# Antibody Fv replacements against a Bryobacterales PepSY domain-containing protein

A lone tryptophan, flanked by arginines on a helix near the C terminus, marks the binding site on this PepSY domain-containing protein from Bryobacterales. The binder is an antibody Fv of 228 residues. Every structure here is modelled, so each effect on binding is a prediction and not a measurement.

Target sequence: MDSGSISPVVTSLAASAANSPKPSERMTEHRELIQAVRALNGAEVFGQDEELTFQLDRDTHRPVLRIVDRKTGEVLKQVPPESVLRWARRLNTP

Starting Fv: VH: EVQLVESGGGLVQPGGSLRLSCAASGFDLIDFIMNWVRQAPGKGLEWVSWIIPLFNLTYYADSVKGRFTISRDNAKNSLSLQMNSLRDEDTAVYYCARESSDYDLGDLSVWGQGTTVTVSS VL: DIQMTQSPSSVSASVGDRVTITCRASQGIGNYLAWYQQKPGKAPKFLIYAASSLQSGVPSRFSGSGSGTDFTLTISSLQPEDFATYYCLQGHSRSLTFGGGTKVEIK

Co-folded model of the target and the binder:
Amino acid sequence: MDSGSISPVVTSLAASAANSPKPSERMTEHRELIQAVRALNGAEVFGQDEELTFQLDRDTHRPVLRIVDRKTGEVLKQVPPESVLRWARRLNTP
Amino acid sequence: EVQLVESGGGLVQPGGSLRLSCAASGFDLIDFIMNWVRQAPGKGLEWVSWIIPLFNLTYYADSVKGRFTISRDNAKNSLSLQMNSLRDEDTAVYYCARESSDYDLGDLSVWGQGTTVTVSS
Amino acid sequence: DIQMTQSPSSVSASVGDRVTITCRASQGIGNYLAWYQQKPGKAPKFLIYAASSLQSGVPSRFSGSGSGTDFTLTISSLQPEDFATYYCLQGHSRSLTFGGGTKVEIK
Repeated sequence: MDSGSISPVVTSLAASAANSPKPSERMTEHRELIQAVRALNGAEVFGQDEELTFQLDRDTHRPVLRIVDRKTGEVLKQVPPESVLRWARRLNTP
Repeated sequence: EVQLVESGGGLVQPGGSLRLSCAASGFDLIDFIMNWVRQAPGKGLEWVSWIIPLFNLTYYADSVKGRFTISRDNAKNSLSLQMNSLRDEDTAVYYCARESSDYDLGDLSVWGQGTTVTVSS
Repeated sequence: DIQMTQSPSSVSASVGDRVTITCRASQGIGNYLAWYQQKPGKAPKFLIYAASSLQSGVPSRFSGSGSGTDFTLTISSLQPEDFATYYCLQGHSRSLTFGGGTKVEIK
């Protein structure tokens, strides 16, 4: 079983080096947003050829959420973080 | 300014069909969960349907499932409600409403003025 | 569906009175409860979200409380413009449900 596949920069997303800041309410907000992205992608609400991506803006450090084409990486639309949270909640409601 | 304007109401016979429209201005409809809500004469508010326009996820009240279809035209920034097999109990003022940008669910913060549908022999 | 039982169905009150309106959910809905005011011939006006948070521009005489199943809207000192019908709305489930409404009338 190949469980040792590539993972050289997996820690970069965590931004959790040994001196990472203490857990905070901002960390909680990003965790919820990342979980929402995963839920929406897991349910394939954008179809099989598109996905929602999460990035932090390099200059402002604010969440940037985009629908992209999986094959080309083309950005199709930028969406508001609050919308992503609401959509994921709708998906998970009884 | 943010506005919703409904249209397409009128008089129709039982079993007939009618299509309502809701024109949105001051915001991109595709970014919000949109709703239809109705109110029969002298009665309370009744939720009818919602849509997440970006990926066309829809849900309906049991009373209208199979007869009503909510849809959107993203290019025209408009919402529609196709109503088929109309019954007397569908007589109401129909409102479109936008959910707030807050991530609390069910906050219908922006409403149109309503359009009247009368189903009568 | 989650049923919302709103009471009373109507109340007669005078200007200056304290008015209390309740909604009870058939199952727990956390704080996913909103309150609306509607005057005849008009669309509903959004008053309170998250059970207790006032929407911008809503007078401070309006307050909301509760969580879970039991919720209250209070008008601490009724004004002439407050004579209207009030509705609660639960947003916890996929099917949204309004309460039956409470008409606040001049005594």

The prefixes H: and L: mark the binder's heavy and light chains, and unprefixed residues belong to the target. Numbering runs sequentially along each chain and follows no antibody scheme.

In the starting model, CDR-H2 covers Trp87 and the loop residues Val45 and Phe46, while CDR-H3 meets the helical Arg86, Arg89 and Arg90. CDR-H1 reaches Lys77 on a strand, and CDR-L3 lies against the target's tail. Each candidate is built on and compared with the baseline, the best design so far.

## Candidate 1: H:F55V and H:L105W

The H:F55V, H:L105W mutant should bind the target less avidly than the baseline. H:Phe55 in CDR-H2 normally rests against Val45, Phe46 and Trp87, and H:Leu105 in CDR-H3 lies along Arg86 and Arg89. Valine may underfill the hydrophobic patch, or tryptophan may crowd the arginines. The candidate has no reliable pose, and the effects cannot be separated.

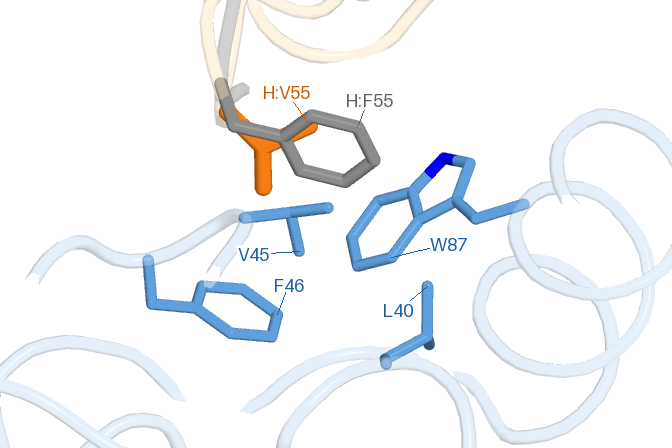
H:F55V beside Leu40, Val45, Phe46 and Trp87, with the old side chain gray, the new one orange and target residues blue. In every panel, a dashed line is a polar contact in that particular model; only those that persist from model to model count as bonds in the text.

## Candidate 2: H:I52L and H:E99Q

Together, H:I52L and H:E99Q are expected to weaken binding greatly. In the baseline, H:Ile52 in CDR-H2 contacts Trp87 and Arg90, and H:Glu99 in CDR-H3 forms salt bridges with Arg86 and Arg90. Neutral glutamine cannot offset the arginines' charge, which is a plausible cause. The new geometry is uncertain, however, and leucine's different branching could also contribute.

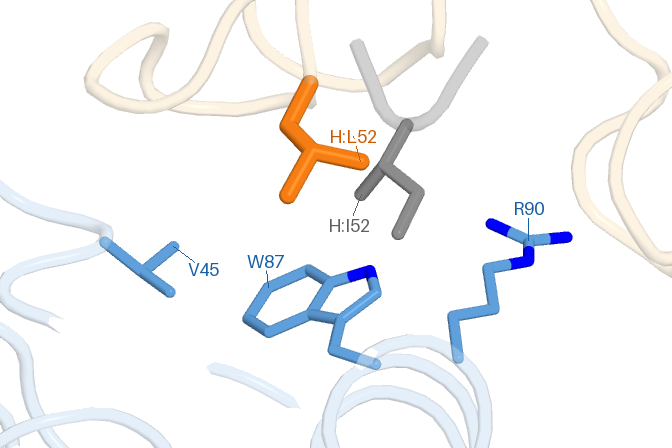
H:I52L with target residues Val45, Trp87 and Arg90.

## Candidate 3: H:F55W

Carrying H:F55W, the Fv is predicted to be a far weaker binder than the baseline. The phenyl ring against Val45, Phe46 and Trp87 becomes a larger indole, and the complex no longer models convincingly. Aromatic character alone seems insufficient, perhaps because the patch fits phenylalanine closely.

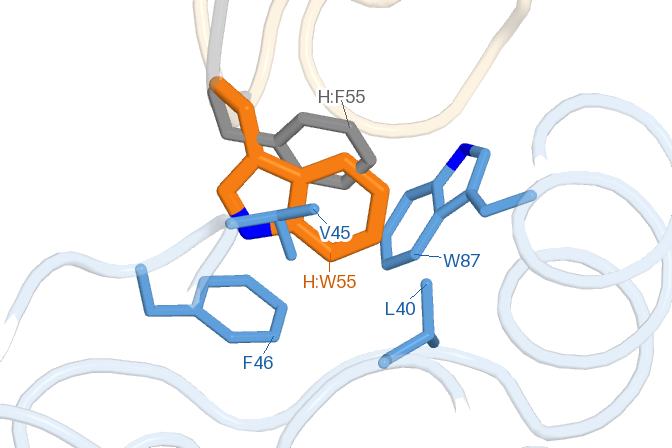
H:F55W laid onto the baseline pose, near Leu40, Val45, Phe46 and Trp87.

## Candidate 4: H:S100E

Variant H:S100E behaves in the model as a severely compromised binder. H:Ser100 in CDR-H3 hydrogen-bonds to Arg86 through its backbone. An acid near an arginine looks attractive, but a longer side chain among H:Glu99, H:Asp102 and H:Asp104 might distort this already acidic loop. No dependable structure is available to check that idea.

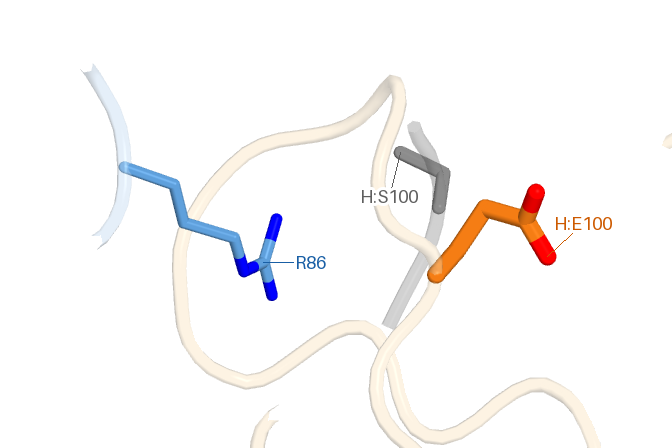
H:S100E beside target Arg86.

## Candidate 5: L:R94N

Should L:R94N be adopted, the target is predicted to be held much more weakly. L:Arg94 in CDR-L3 hydrogen-bonds to the backbone of Leu91 and Thr93 and lies against Thr93 and Pro94. Arginine suits the exposed carbonyls at a helix's end, and asparagine probably lacks the reach and charge to match it. The candidate's own contacts remain unresolved.

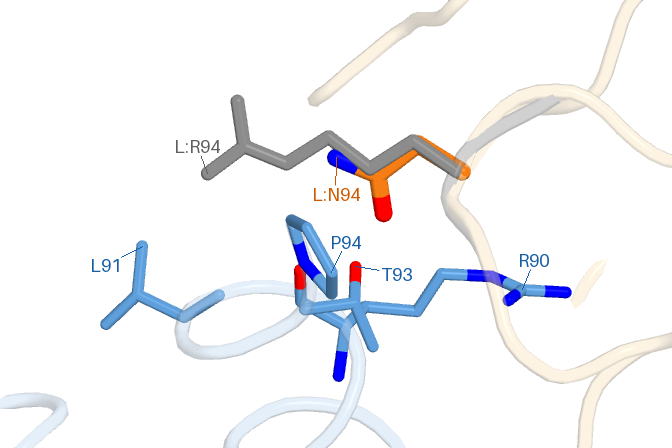
L:R94N superimposed on the baseline pose, with Arg90, Leu91, Thr93 and Pro94.

## Candidate 6: H:D31K

The charge reversal H:D31K in the binder sharply weakens computed binding. H:Asp31 in CDR-H1 forms a salt bridge with Lys77, touches Pro80 and makes a backbone hydrogen bond to Ser83. The replacement would set one lysine against another, so repulsion is a likely explanation, although the Fv cannot be placed with confidence.

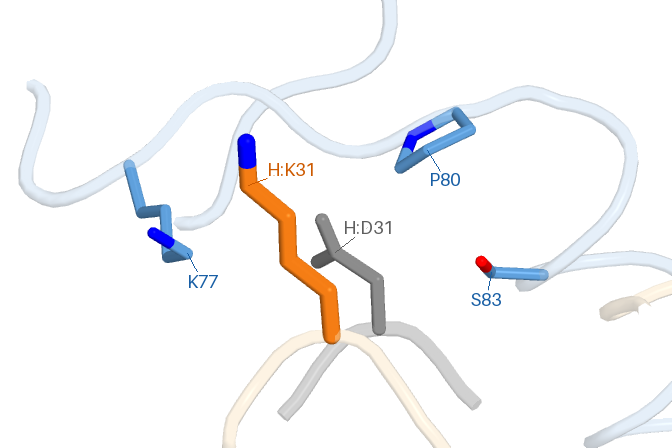
H:D31K with target residues Lys77, Pro80 and Ser83.

## Candidate 7: H:F55Y

The H:F55Y mutant should, by prediction, bind far less avidly than the baseline. Tyrosine adds only a hydroxyl to the ring that meets Val45, Phe46 and Trp87, yet no trustworthy pose results. Taken with the tryptophan variant, this suggests a patch with little tolerance for extra bulk or polarity.

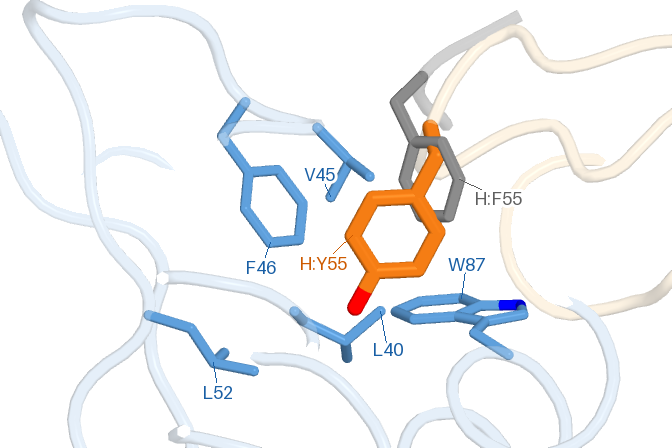
H:F55Y laid onto the baseline pose, among target Leu40, Val45, Phe46, Leu52 and Trp87.

## Candidate 8: L:Y32Q

L:Y32Q is expected to leave binding about as it is. L:Tyr32 in CDR-L1 hydrogen-bonds to Arg89, whereas glutamine makes no lasting contact with the target. That bond therefore appears to contribute little. The replacement is not kept, and the starting Fv remains the baseline.

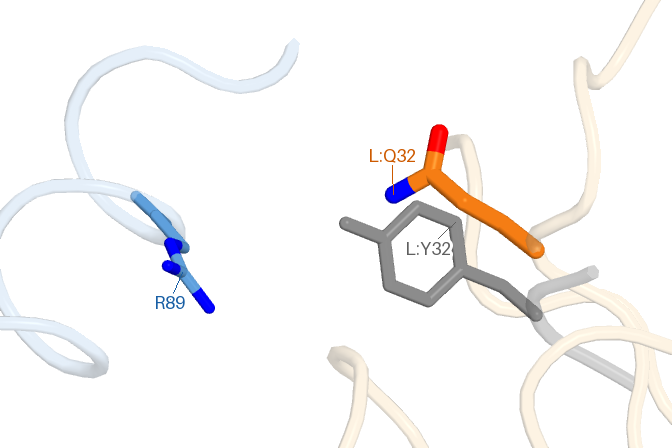
L:Y32Q beside target Arg89.

## Candidate 9: H:L105E and L:L96F

Carrying H:L105E and L:L96F, the Fv is predicted to be a stronger binder than the baseline. Where H:Leu105 simply rests on Arg86 and Arg89, glutamate lies along Arg89 and forms salt bridges with Arg89 and Arg90. In CDR-L3, L:Phe96 only grazes Arg90, as the leucine does. Elsewhere, L:Arg94 gains a hydrogen bond to the Arg90 backbone, and H:Asp31 loses its bond to Ser83.

Better charge matching with the basic helix is a reasonable reading, but neither replacement is tested alone. Both enter the baseline.

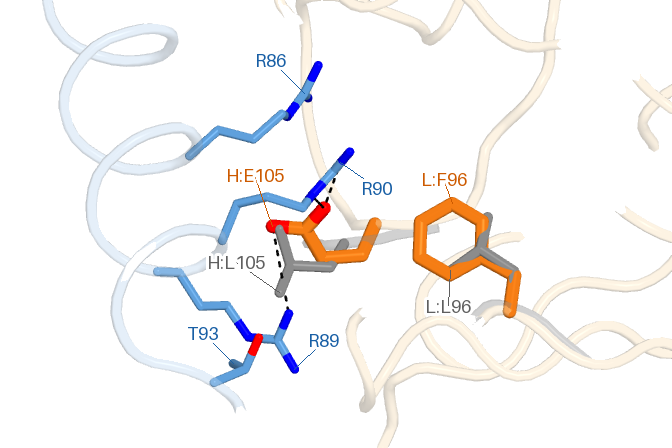
H:L105E and L:L96F with Arg86, Arg89, Arg90 and Thr93.

## Candidate 10: L:R94G

Variant L:R94G is modelled as a badly compromised binder. Glycine removes the side chain that now bonds to the backbone of Arg90, Leu91 and Thr93 and rests on Thr93 and Pro94. No clear binding arrangement emerges, consistent with L:Arg94 anchoring the target's tail.

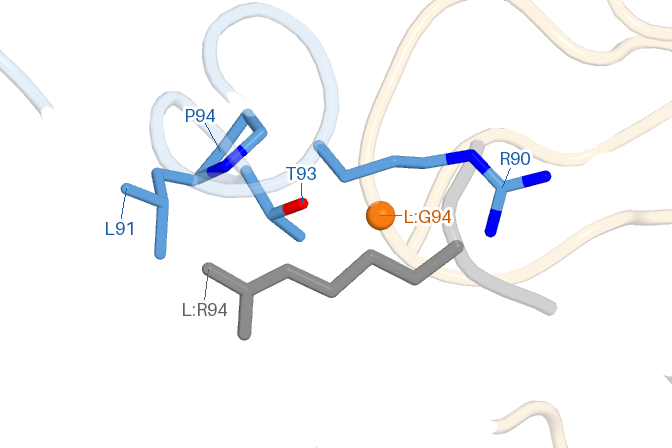
L:R94G near Arg90, Leu91, Thr93 and Pro94.

## Candidate 11: H:I33Y

Should H:I33Y be adopted, the target is expected to be held far more weakly. H:Ile33 in CDR-H1 sits at the centre of the site, against Arg86, Trp87 and Arg90. A tyrosine ring probably needs more room than this helix face allows, though the model is too uncertain to establish a clash.

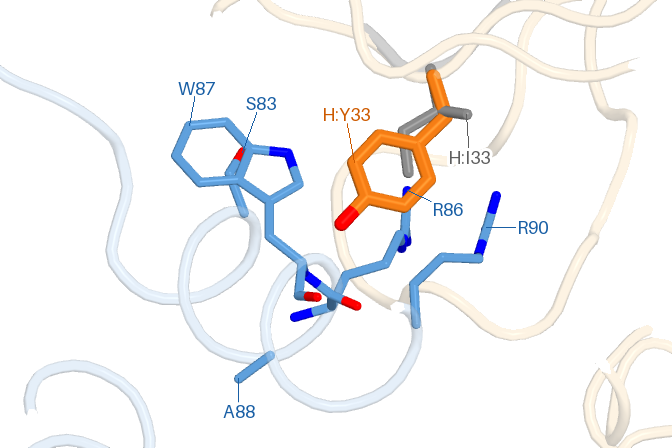
H:I33Y overlaid on the baseline pose, with Ser83, Arg86, Trp87, Ala88 and Arg90.

## Candidate 12: H:I52Y

The CDR-H2 replacement H:I52Y greatly weakens predicted binding. In the current baseline, H:Ile52 presses against Trp87. The tyrosine variant yields no credible pose, so crowding is again an inference: a compact aliphatic group seems to fit beside the indole better than a long ring with a polar tip.

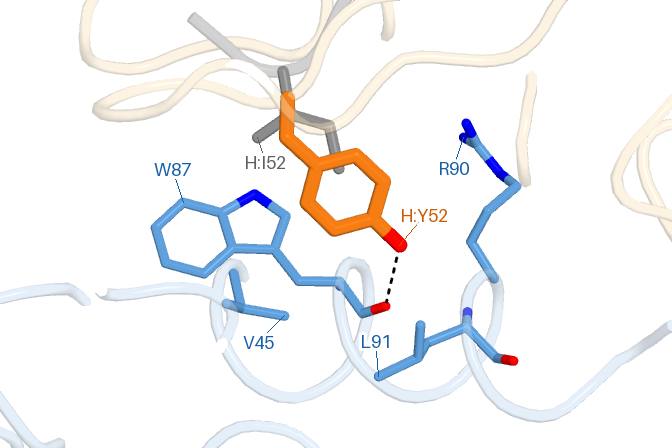
H:I52Y with Val45, Trp87, Arg90 and Leu91.

## Candidate 13: L:G91N

The L:G91N mutant is predicted to bind the target more avidly than the baseline. Glycine and asparagine at this CDR-L3 position both make a backbone hydrogen bond to Arg89, so the local contact does not explain the gain.

Elsewhere, L:Phe96 settles against Arg90, and H:Asp31 gains contact with Pro80 and recovers its bond to Ser83. H:Glu105 loses its packing on Arg89 and its salt bridges, which suggests that those pairings are dispensable. Asparagine may restrain the loop and shift how the Fv sits. L:G91N joins the baseline.

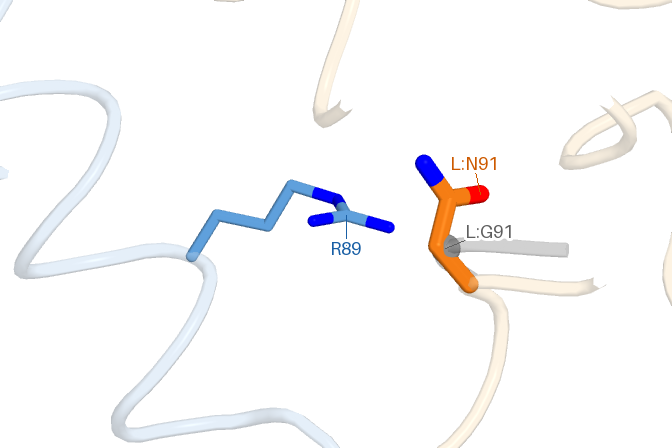
L:G91N beside target Arg89.

## Candidate 14: L:F96D

L:F96D is expected to weaken binding severely. The phenyl ring against Arg90 gives way to an aspartate that forms a salt bridge with it, and L:Arg94 gains hydrogen bonding to the same residue. However, H:Ile33 loses contact with Arg90, and H:Asp31 lets go of Pro80 and Ser83. The new ion pair apparently cannot repay the lost packing and the likely cost of stripping water from a carboxylate.

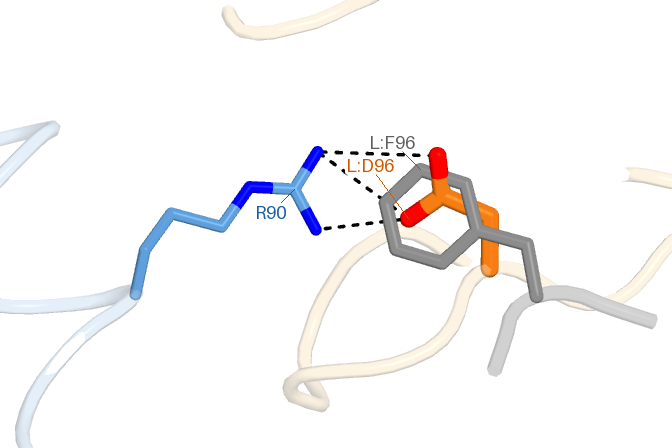
L:F96D beside target Arg90.

## Candidate 15: L:R94N on the updated baseline

Carrying L:R94N, the Fv is modelled as a weaker binder than the baseline, though the drop is smaller than in candidate 5. Asparagine keeps the packing and hydrogen bond at Thr93 and bonds to the backbone of Arg90 in place of Leu91. H:Tyr103 also trades its contact with Leu85 for a backbone hydrogen bond to Arg86. The shorter, neutral side chain seems to be only a partial substitute for arginine.

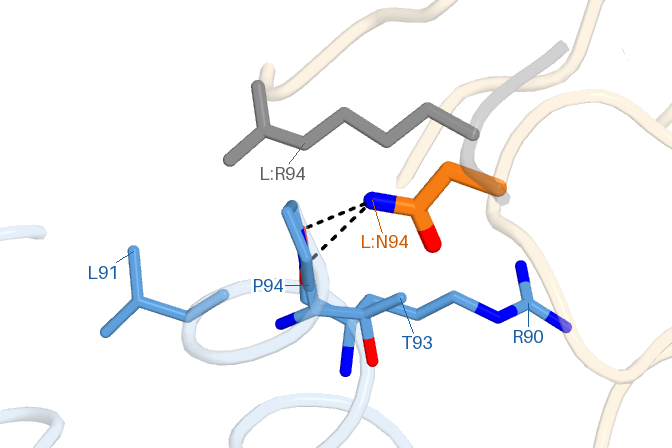
L:R94N with Arg90, Leu91, Thr93 and Pro94.

## Candidate 16: H:I30D

Variant H:I30D behaves in the model as an improved binder. H:Ile30 in CDR-H1 leans on Lys77, while the aspartate only brushes Lys77 and Trp87. It is the nearby H:Asp28 that gains a salt bridge with Lys77, and L:Asn91 meanwhile loses its backbone bond to Arg89. The benefit may be indirect, with removal of the isoleucine letting the lysine engage a more acidic loop. H:I30D is kept.

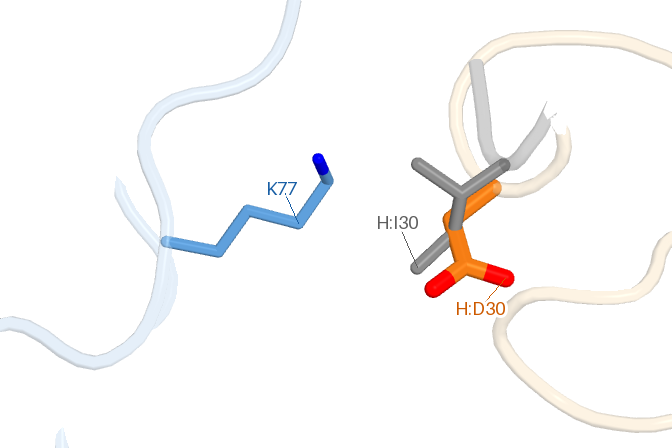
H:I30D beside target Lys77.

## Final design: H:I30D, H:L105E, L:G91N and L:L96F

Candidate 16 is the best design overall. It is predicted to bind far better than the starting Fv, and its interface is modelled with confidence.

Final Fv: VH: EVQLVESGGGLVQPGGSLRLSCAASGFDLDDFIMNWVRQAPGKGLEWVSWIIPLFNLTYYADSVKGRFTISRDNAKNSLSLQMNSLRDEDTAVYYCARESSDYDEGDLSVWGQGTTVTVSS VL: DIQMTQSPSSVSASVGDRVTITCRASQGIGNYLAWYQQKPGKAPKFLIYAASSLQSGVPSRFSGSGSGTDFTLTISSLQPEDFATYYCLQNHSRSFTFGGGTKVEIK

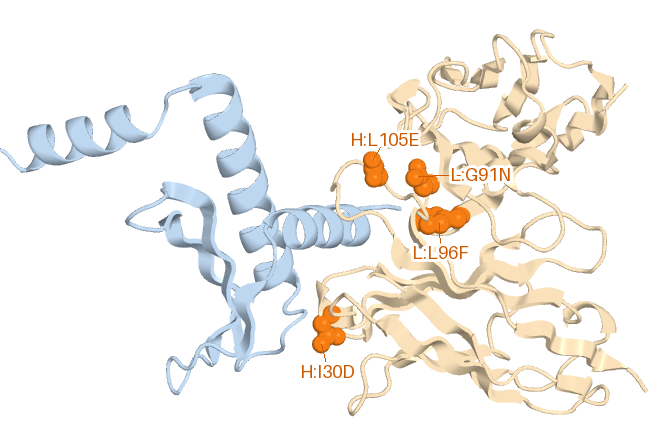
The whole final complex, with the target pale blue, the binder pale orange and side chains that differ from the start as orange spheres.

## What this target wants from a binder

Around Trp87, the predictions favor closely fitted hydrophobic side chains: isoleucine at H:33 and H:52, and phenylalanine at H:55 against Val45 and Phe46. H:Leu54 and H:Trp50 add packing, although no candidate tests them.

Near the target's basic residues, they favor well-placed acids. In the final model, H:Asp28 and H:Asp31 pair with Lys77, with H:Asp30 alongside. H:Glu99 pairs with Arg86 and Arg90, and H:Asp104 with Arg89, while H:Ser100, H:Asp102 and H:Glu105 hold Arg86 through backbone hydrogen bonds.

On the light chain, they favor arginine at L:94 for the backbone of the target's tail, phenylalanine at L:96 against Arg90, and asparagine over glycine at L:91. Position L:32 tolerates glutamine.

The predictions argue against larger or more polar rings around Trp87, a positive charge facing Lys77, and a shortened side chain at L:94. They also discourage adding an acid merely because an arginine is close, since both H:S100E and L:F96D carry a large computed penalty.